# Mutating an antibody against an Asp23/Gls24 stress protein

The target is an Asp23/Gls24 family envelope stress response protein from Pseudonocardia.

Target sequence: MTDPRPEHPDHLSVPLADAVRGCPGVVDLHGGPFGTVATHLPGRRVVGVRLGVDPGSAEWTGADDRRSTHVDVHVVGRHPHPIAEIADQVRAAVRGVIPDAGITVTVEDYR

Starting antibody Fv, numbered sequentially along each chain: VH: QVQLVQSGAEVKKPGASVKVSCKAFGYTFTDRMMHWVRQAPGQGLEWVGWIFPDPGITNYAQKFQGRVTMTRDTSISTAYMELSRLRSDDTAVYYCARRPEDNPGGYIWGQGTMVTVSS VL: DIQMTQSPSSVSASVGDRVTIACRASESVLSYLNWYQQRPGKAPQLLIYAASYLQSGVPSRFSGSGSGTDFTLTINSLQPEDFATYYCQQLYYQRWTFGGGTKLEIK

Backbone model:
Amino acid sequence: MTDPRPEHPDHLSVPLADAVRGCPGVVDLHGGPFGTVATHLPGRRVVGVRLGVDPGSAEWTGADDRRSTHVDVHVVGRHPHPIAEIADQVRAAVRGVIPDAGITVTVEDYR
Amino acid sequence: QVQLVQSGAEVKKPGASVKVSCKAFGYTFTDRMMHWVRQAPGQGLEWVGWIFPDPGITNYAQKFQGRVTMTRDTSISTAYMELSRLRSDDTAVYYCARRPEDNPGGYIWGQGTMVTVSS
Amino acid sequence: DIQMTQSPSSVSASVGDRVTIACRASESVLSYLNWYQQRPGKAPQLLIYAASYLQSGVPSRFSGSGSGTDFTLTINSLQPEDFATYYCQQLYYQRWTFGGGTKLEIK
Repeated sequence: MTDPRPEHPDHLSVPLADAVRGCPGVVDLHGGPFGTVATHLPGRRVVGVRLGVDPGSAEWTGADDRRSTHVDVHVVGRHPHPIAEIADQVRAAVRGVIPDAGITVTVEDYR
Repeated sequence: QVQLVQSGAEVKKPGASVKVSCKAFGYTFTDRMMHWVRQAPGQGLEWVGWIFPDPGITNYAQKFQGRVTMTRDTSISTAYMELSRLRSDDTAVYYCARRPEDNPGGYIWGQGTMVTVSS
Repeated sequence: DIQMTQSPSSVSASVGDRVTIACRASESVLSYLNWYQQRPGKAPQLLIYAASYLQSGVPSRFSGSGSGTDFTLTINSLQPEDFATYYCQQLYYQRWTFGGGTKLEIK
């Protein structure tokens, strides 16, 4: 009767990208050194945000098991914001969308 | 050019509900949070909450939990804020706001919708 | 939610004066702090974002400083158009709160 598992959370890549682009120290999202960091949605590609589960997880096991969600974010940093401050801003932005996510932030460029 | 156009002024009785609309022009409606803020006459600014149109995620200020509902119709690029069980202290101008494409700290605001709650 | 305490609530000043407005957060908001100017009957307009960066088109007599919990807006050499109400806003975790405002009036 209930929906015991949600669909894969790839739709959250859109609000995540918006939140990250709103960070004062972020110029834009970045696709990584090889252009491969992205989330692919029907008819759309969200650059610089990659969603996954903790290493070793095979599938969703519960409706609200967001603690297994990992967000990988690659950005272009904005001079003169310190790199550590940029990373903190991005983590706060991601947590504003997914409160319990594991988060990896990579600053690929600095302008 | 991004523009937010809100519905017209409303007069309501205590206990009623009001639903304010905010239509977005010039950008993809679904890729930005829409915030709602109110301001009572002669008073400061008060955040009500936000909605992310797709997939419809919401986040409300604690003060409004249980009285506010934010919705959207993506086919007409319109967000809605509904406030129920109105009181006289809900009299305010209600604004929608969203981030423009290139400004990391700024927001574009709608023109405001005056809601008056009086007997 | 994070409370923003703004002081003073009003100030009287003359054209040419320097005015300082303070804003304090109940917990750290990093640099997620904006300053707005609001004229009667208008929506707020952004002056300063990220605590210290001037919005495009804002005169250089406006400046912002601070990080964490304590923030300051400074207006050097007040002009007639600067008499308005000023608000700080924190945007941490995309949950907004505003200071109570500072009304700047002509002495």

Every structure and outcome here is computed, and none comes from an experiment.

## Trial 1: Heavy-chain Arg32 and Arg99

Heavy-chain Arg32→Lys and Arg99→His leave predicted binding about the same, so the starting design remains the incumbent. Both arginines form salt bridges with target Asp18. Lys32 keeps its bridge and avoids Arg32's close approach to the like-charged target Arg21. His99 loses its bridge but still hydrogen-bonds to the Asp18 backbone. Gain and loss may cancel.

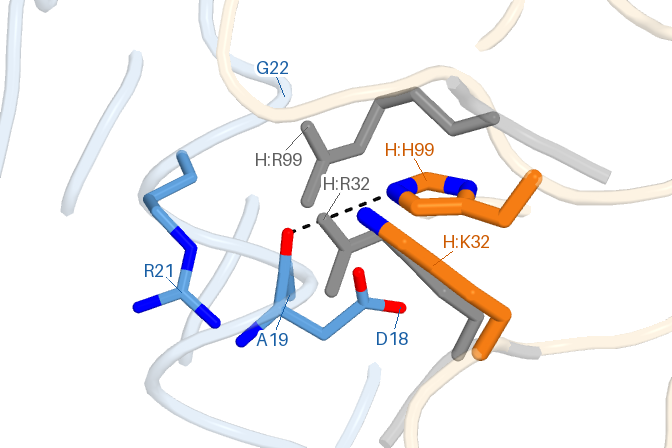
Heavy-chain Arg32→Lys and Arg99→His, with old side chains gray, new ones orange, and target Asp18, Ala19, Arg21 and Gly22 blue. Throughout, dashed lines are the polar contacts of just the one model drawn; the discussion ignores those that don't recur across predictions.

## Trial 2: Heavy-chain Met33 and light-chain Tyr32

Heavy-chain Met33→Leu with light-chain Tyr32→His is predicted to impair binding severely. In the incumbent, Met33 makes a backbone hydrogen bond to target Asp18, while Tyr32 lies against target Cys23, Pro24 and Gln89. The variant cannot be placed reliably on the target, and either mutation could be responsible.

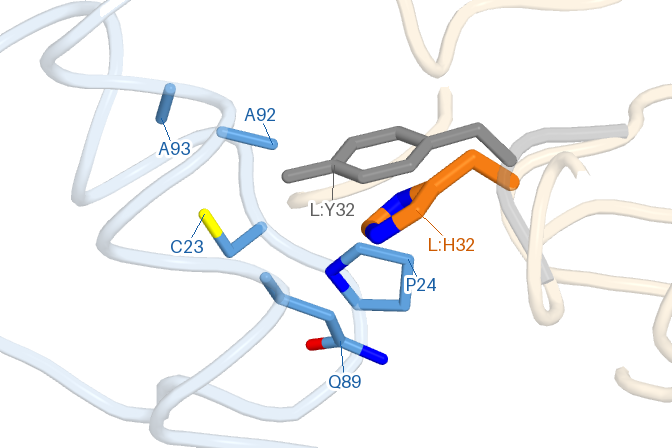
Light-chain Tyr32→His, overlaid on the incumbent's pose near target Cys23, Pro24 and Gln89.

## Trial 3: Heavy-chain Thr30 and Arg99

With heavy-chain Thr30→Trp and Arg99→Gln, the modelled interface deteriorates sharply and has no dependable arrangement. Thr30 only grazes target Val14, whereas Arg99 pairs with target Asp18 and contacts Arg21 and Gly22. Neutral glutamine cannot keep that salt bridge, but trial 1 tolerates its loss, so the bulky tryptophan may share the blame.

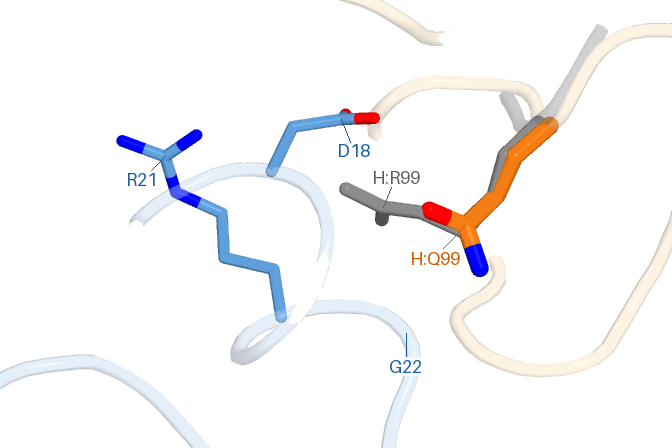
Heavy-chain Arg99→Gln beside target Asp18, Arg21 and Gly22.

## Trial 4: Light-chain Leu30 and Tyr93

Light-chain Leu30→Arg and Tyr93→Thr are predicted to impair binding greatly. The original residues rest along a target helix, Leu30 at Asp88 and Tyr93 at Ala92, Arg95 and Gly96. Losing their nonpolar surface may be costly, though the variant's placement is too uncertain to tell.

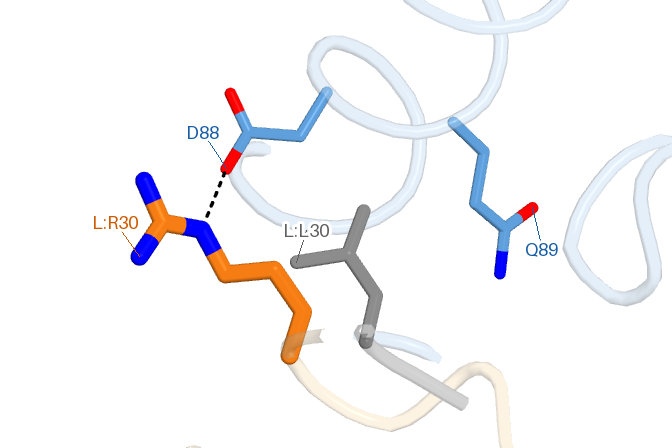
Light-chain Leu30→Arg beside target Asp88 and Gln89.

## Trial 5: Heavy-chain Met33 and Phe52

Heavy-chain Met33→Asn and Phe52→Leu make the modelled interface deteriorate badly, and no convincing complex emerges. The incumbent's Phe52 ring spans target Val14, Pro15 and Asp18. Leucine may cover that patch less well, although its effect cannot be separated from that of the polar asparagine.

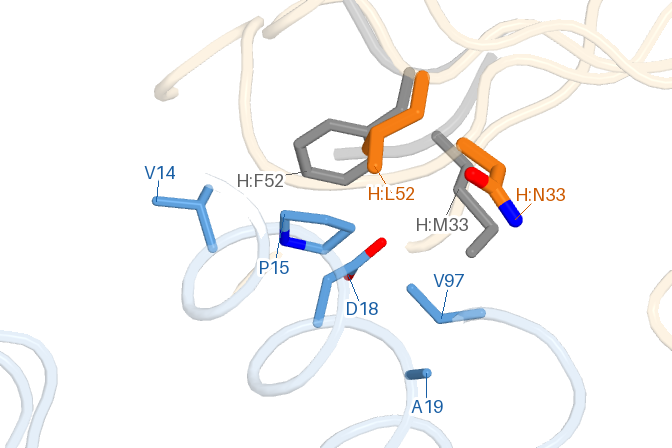
Heavy-chain Met33→Asn and Phe52→Leu, overlaid on the incumbent's pose near target Val14, Pro15 and Asp18.

## Trial 6: Heavy-chain Arg32 and Arg99

Pairing heavy-chain Arg32→Phe with Arg99→His is predicted to impair binding severely, leaving the docking uncertain. This variant differs from trial 1 only in having phenylalanine instead of lysine at position 32. Neither position now offers a full positive charge, which suggests that target Asp18 needs a cationic partner.

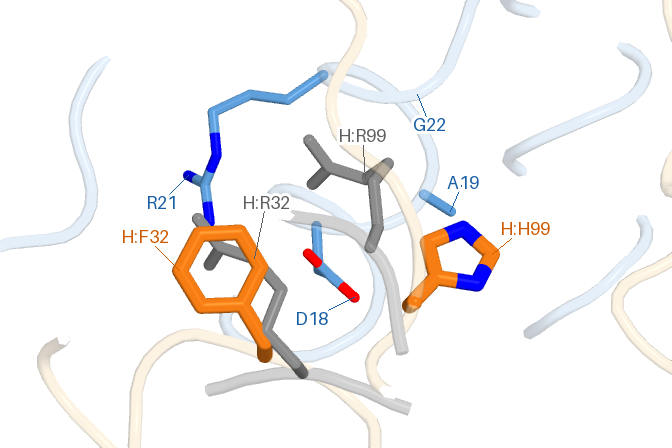
Heavy-chain Arg32→Phe and Arg99→His around target Asp18 and Arg21.

## Trial 7: Heavy-chain Met33 and Phe52

The mutations are heavy-chain Met33→Lys and Phe52→Leu, and the modelled interface deteriorates greatly. No trustworthy structure shows what becomes of the contacts with target Val14, Pro15 and Asp18. Phe52→Leu is shared with trial 5, making the lost ring a suspect, but both variants also put a polar residue at position 33.

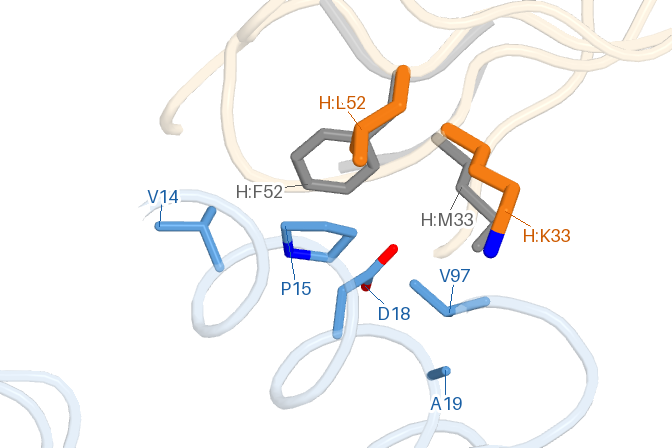
Heavy-chain Met33→Lys and Phe52→Leu, superimposed on the incumbent's pose beside target Val14, Pro15 and Asp18.

## Trial 8: Light-chain Tyr32 and Ala50

Light-chain Tyr32→Asn and Ala50→Gly are predicted to improve binding greatly, and both pass into the new incumbent. Asn32 keeps tyrosine's contact with target Pro24 but gives up Cys23 and Gln89, while Gly50 only brushes Pro24.

The gains appear elsewhere: light-chain Ser31 hydrogen-bonds to target Gln89, and heavy-chain Pro55 and Ile57 meet target Pro15. Smaller side chains may let both chains settle more favorably, though neither mutation can be credited alone.

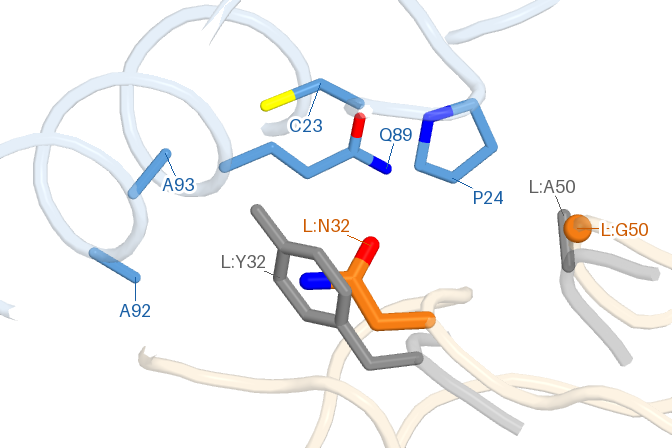
Light-chain Tyr32→Asn and Ala50→Gly near target Cys23, Pro24 and Gln89.

## Trial 9: Light-chain Ser31 and Gln94

After light-chain Ser31→His and Gln94→Val, the modelled interface deteriorates sharply. Position 31 switches its hydrogen bond from target Gln89 to Glu85, and position 94 shifts from target Ala93 to Gly96. Light-chain Tyr53 loses target Arg78, while heavy-chain Pro55 moves from target Pro15 to His11. Such scattered changes suggest that the whole antibody sits less favorably.

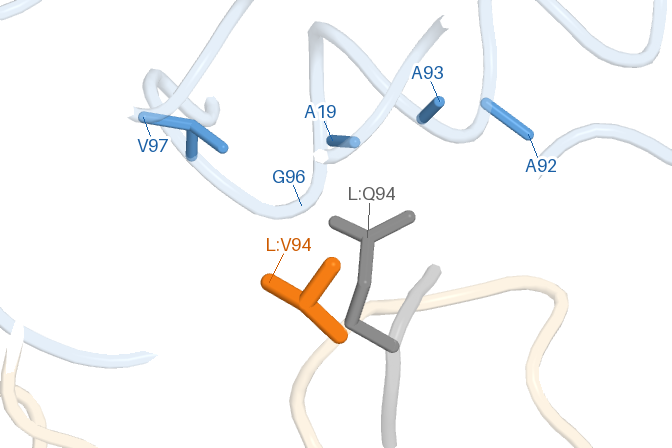
Light-chain Gln94→Val among target Ala19, Ala93 and Gly96.

## Trial 10: Heavy-chain Thr30 and light-chain Tyr49

Heavy-chain Thr30→Val and light-chain Tyr49→Gly are predicted to impair binding. Position 30 still skims target Val14, and framework position 49 loses its faint contact with target Arg78. Heavy-chain Arg32 also comes near the like-charged target Arg21. These small changes explain little; the tyrosine may help support the antibody's own loops.

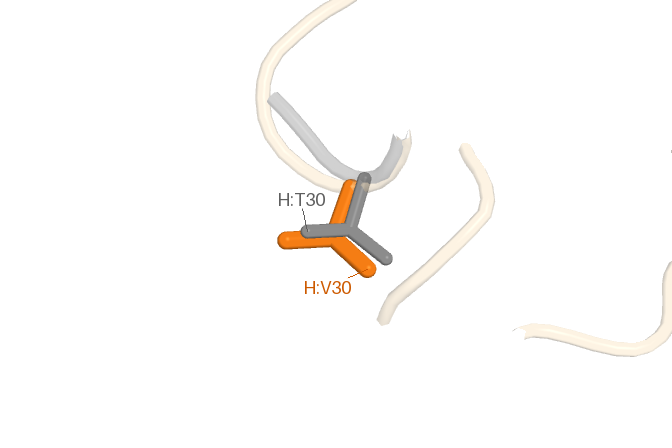
Heavy-chain Thr30→Val, with no target residue near enough to draw.

## Trial 11: Light-chain Asn32 and Tyr49

Light-chain Asn32→Thr and Tyr49→Phe make little difference to predicted binding, and the incumbent stays. Thr32 contacts target Pro24 and Gln89, while light-chain Ser31 trades its hydrogen bond to Gln89 for a backbone one to target Glu85. Phe49 has no consistent target contact. Another small polar residue apparently suits position 32, and the Tyr49 hydroxyl seems dispensable.

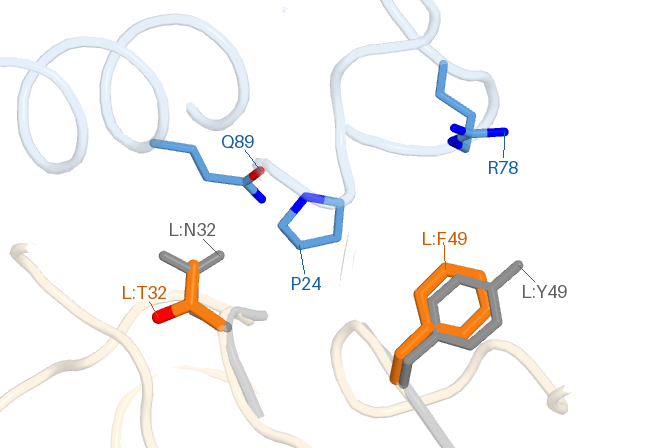
Light-chain Asn32→Thr and Tyr49→Phe with target Pro24, Arg78 and Gln89.

## Trial 12: Heavy-chain Asp31 and light-chain Tyr53

With heavy-chain Asp31→Phe and light-chain Tyr53→Arg, predicted binding holds steady, so neither is kept. Phe31 leans against target Val14 and Arg44, where aspartate makes little contact. Arg53 preserves the hydrogen bond to target His81 and adds one to the His79 backbone, but puts positive charge beside target Arg78. Repulsion may offset the added contacts.

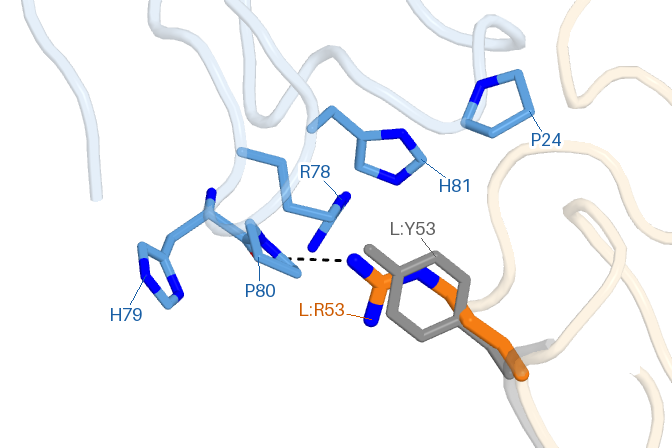
Light-chain Tyr53→Arg beside target Arg78, His79 and His81.

## Trial 13: Heavy-chain Met33 and Ile57

Heavy-chain Met33→Phe and Ile57→Leu improve the modelled interface, and this variant becomes the incumbent. Phe33 retains the backbone hydrogen bond to target Asp18 and lays its ring against Pro15, Asp18 and Ala19. Leu57 leaves target Pro15 and just reaches Leu12 and Val97.

Elsewhere, light-chain Asn32 gains a hydrogen bond to target Gln89, while heavy-chain Arg99 loses its bond to the Asp18 backbone. Better coverage of the helix by Phe33 is a plausible explanation, but that mutation is not tested alone.

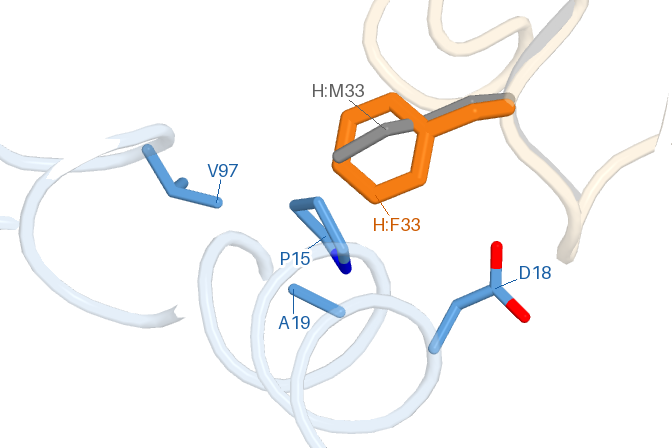
Heavy-chain Met33→Phe with target Pro15, Asp18, Ala19 and Val97.

## Trial 14: Heavy-chain Pro55 and light-chain Gln94

Heavy-chain Pro55→Val and light-chain Gln94→Phe leave predicted binding essentially unchanged and are not adopted. Each keeps its predecessor's partner, target His11 and Ala19 respectively. Heavy-chain Asp54 gains contact with target Val14 as light-chain Tyr93 loses target Arg95, apparently an even exchange.

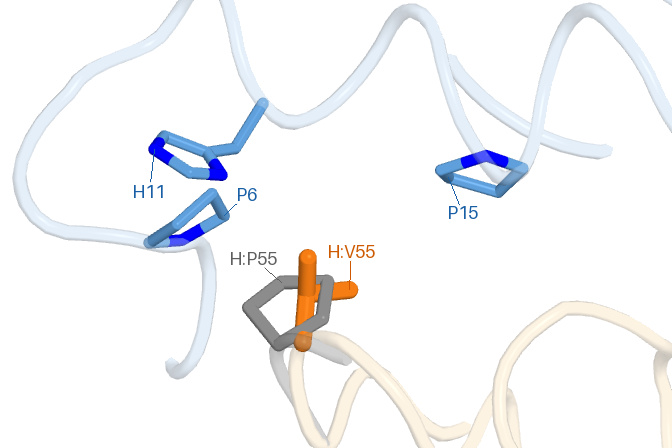
Heavy-chain Pro55→Val near target Pro6, His11 and Pro15.

## Trial 15: Heavy-chain Asp54 and light-chain Tyr93

Combining heavy-chain Asp54→Trp with light-chain Tyr93→Met has no clear effect on predicted binding, so the incumbent stands. Trp54 turns a marginal position into one that covers target Pro4, His11 and Val14, and Met93 preserves contact with target Ala92 and Arg95. However, light-chain Asn32 lets go of target Pro24 and Gln89, which may cancel the gain.

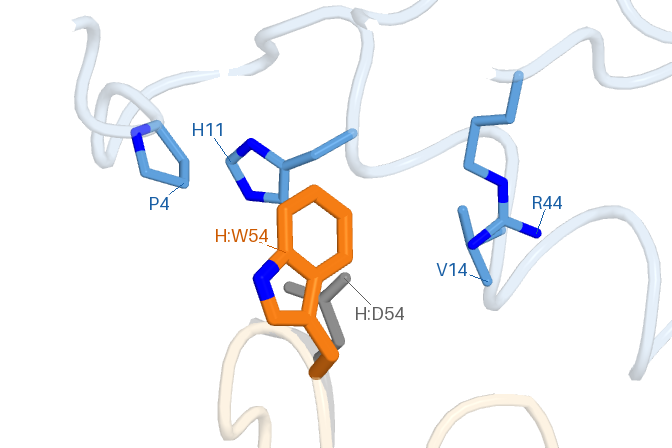
Heavy-chain Asp54→Trp with target Pro4, His11, Val14 and Arg44.

## Trial 16: Light-chain Asn32 and Gly50

Light-chain Asn32→Ile and Gly50→Met are predicted to impair binding. Met50 now lies against target Pro24 and Gln89, while Ile32 loses both and only grazes target Ala92. Light-chain Ser31 also loses its hydrogen bonds to target Glu85 and Gln89. Nonpolar bulk seems to displace a useful polar network.

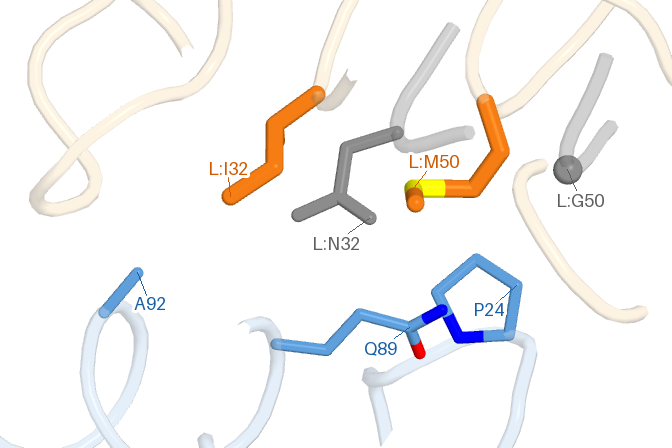
Light-chain Asn32→Ile and Gly50→Met near target Pro24, Gln89 and Ala92.

## What the target wants

The best design comes from trial 13 and is predicted to bind far better than the start. It carries light-chain Tyr32→Asn and Ala50→Gly, plus heavy-chain Met33→Phe and Ile57→Leu.

Final sequence: VH: QVQLVQSGAEVKKPGASVKVSCKAFGYTFTDRFMHWVRQAPGQGLEWVGWIFPDPGLTNYAQKFQGRVTMTRDTSISTAYMELSRLRSDDTAVYYCARRPEDNPGGYIWGQGTMVTVSS VL: DIQMTQSPSSVSASVGDRVTIACRASESVLSNLNWYQQRPGKAPQLLIYGASYLQSGVPSRFSGSGSGTDFTLTINSLQPEDFATYYCQQLYYQRWTFGGGTKLEIK

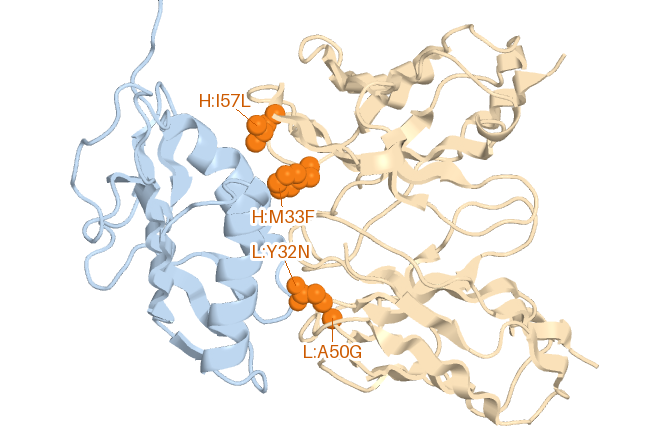
The final complex, with the target pale blue, the antibody pale orange and the mutated side chains as orange spheres.

On the heavy chain, the predictions favor positive charge at positions 32 and 99, facing target Asp18, and aromatic rings at 33 and 52 over the helix from target Val14 to Ala19. They disfavor neutralizing both charges, or combining a polar residue at 33 with leucine at 52.

On the light chain, they favor small polar residues at 31 and 32 and glycine at 50, around target Pro24, Glu85 and Gln89. Light-chain Leu30, Tyr92 and Tyr93 supply nonpolar surface from target Asp88 to Arg95, with methionine apparently tolerated at 93, and light-chain Tyr53 hydrogen-bonds to target His81. Variants with larger side chains at marginal positions bring no predicted gain, and the models argue against crowding target Pro24 and Gln89.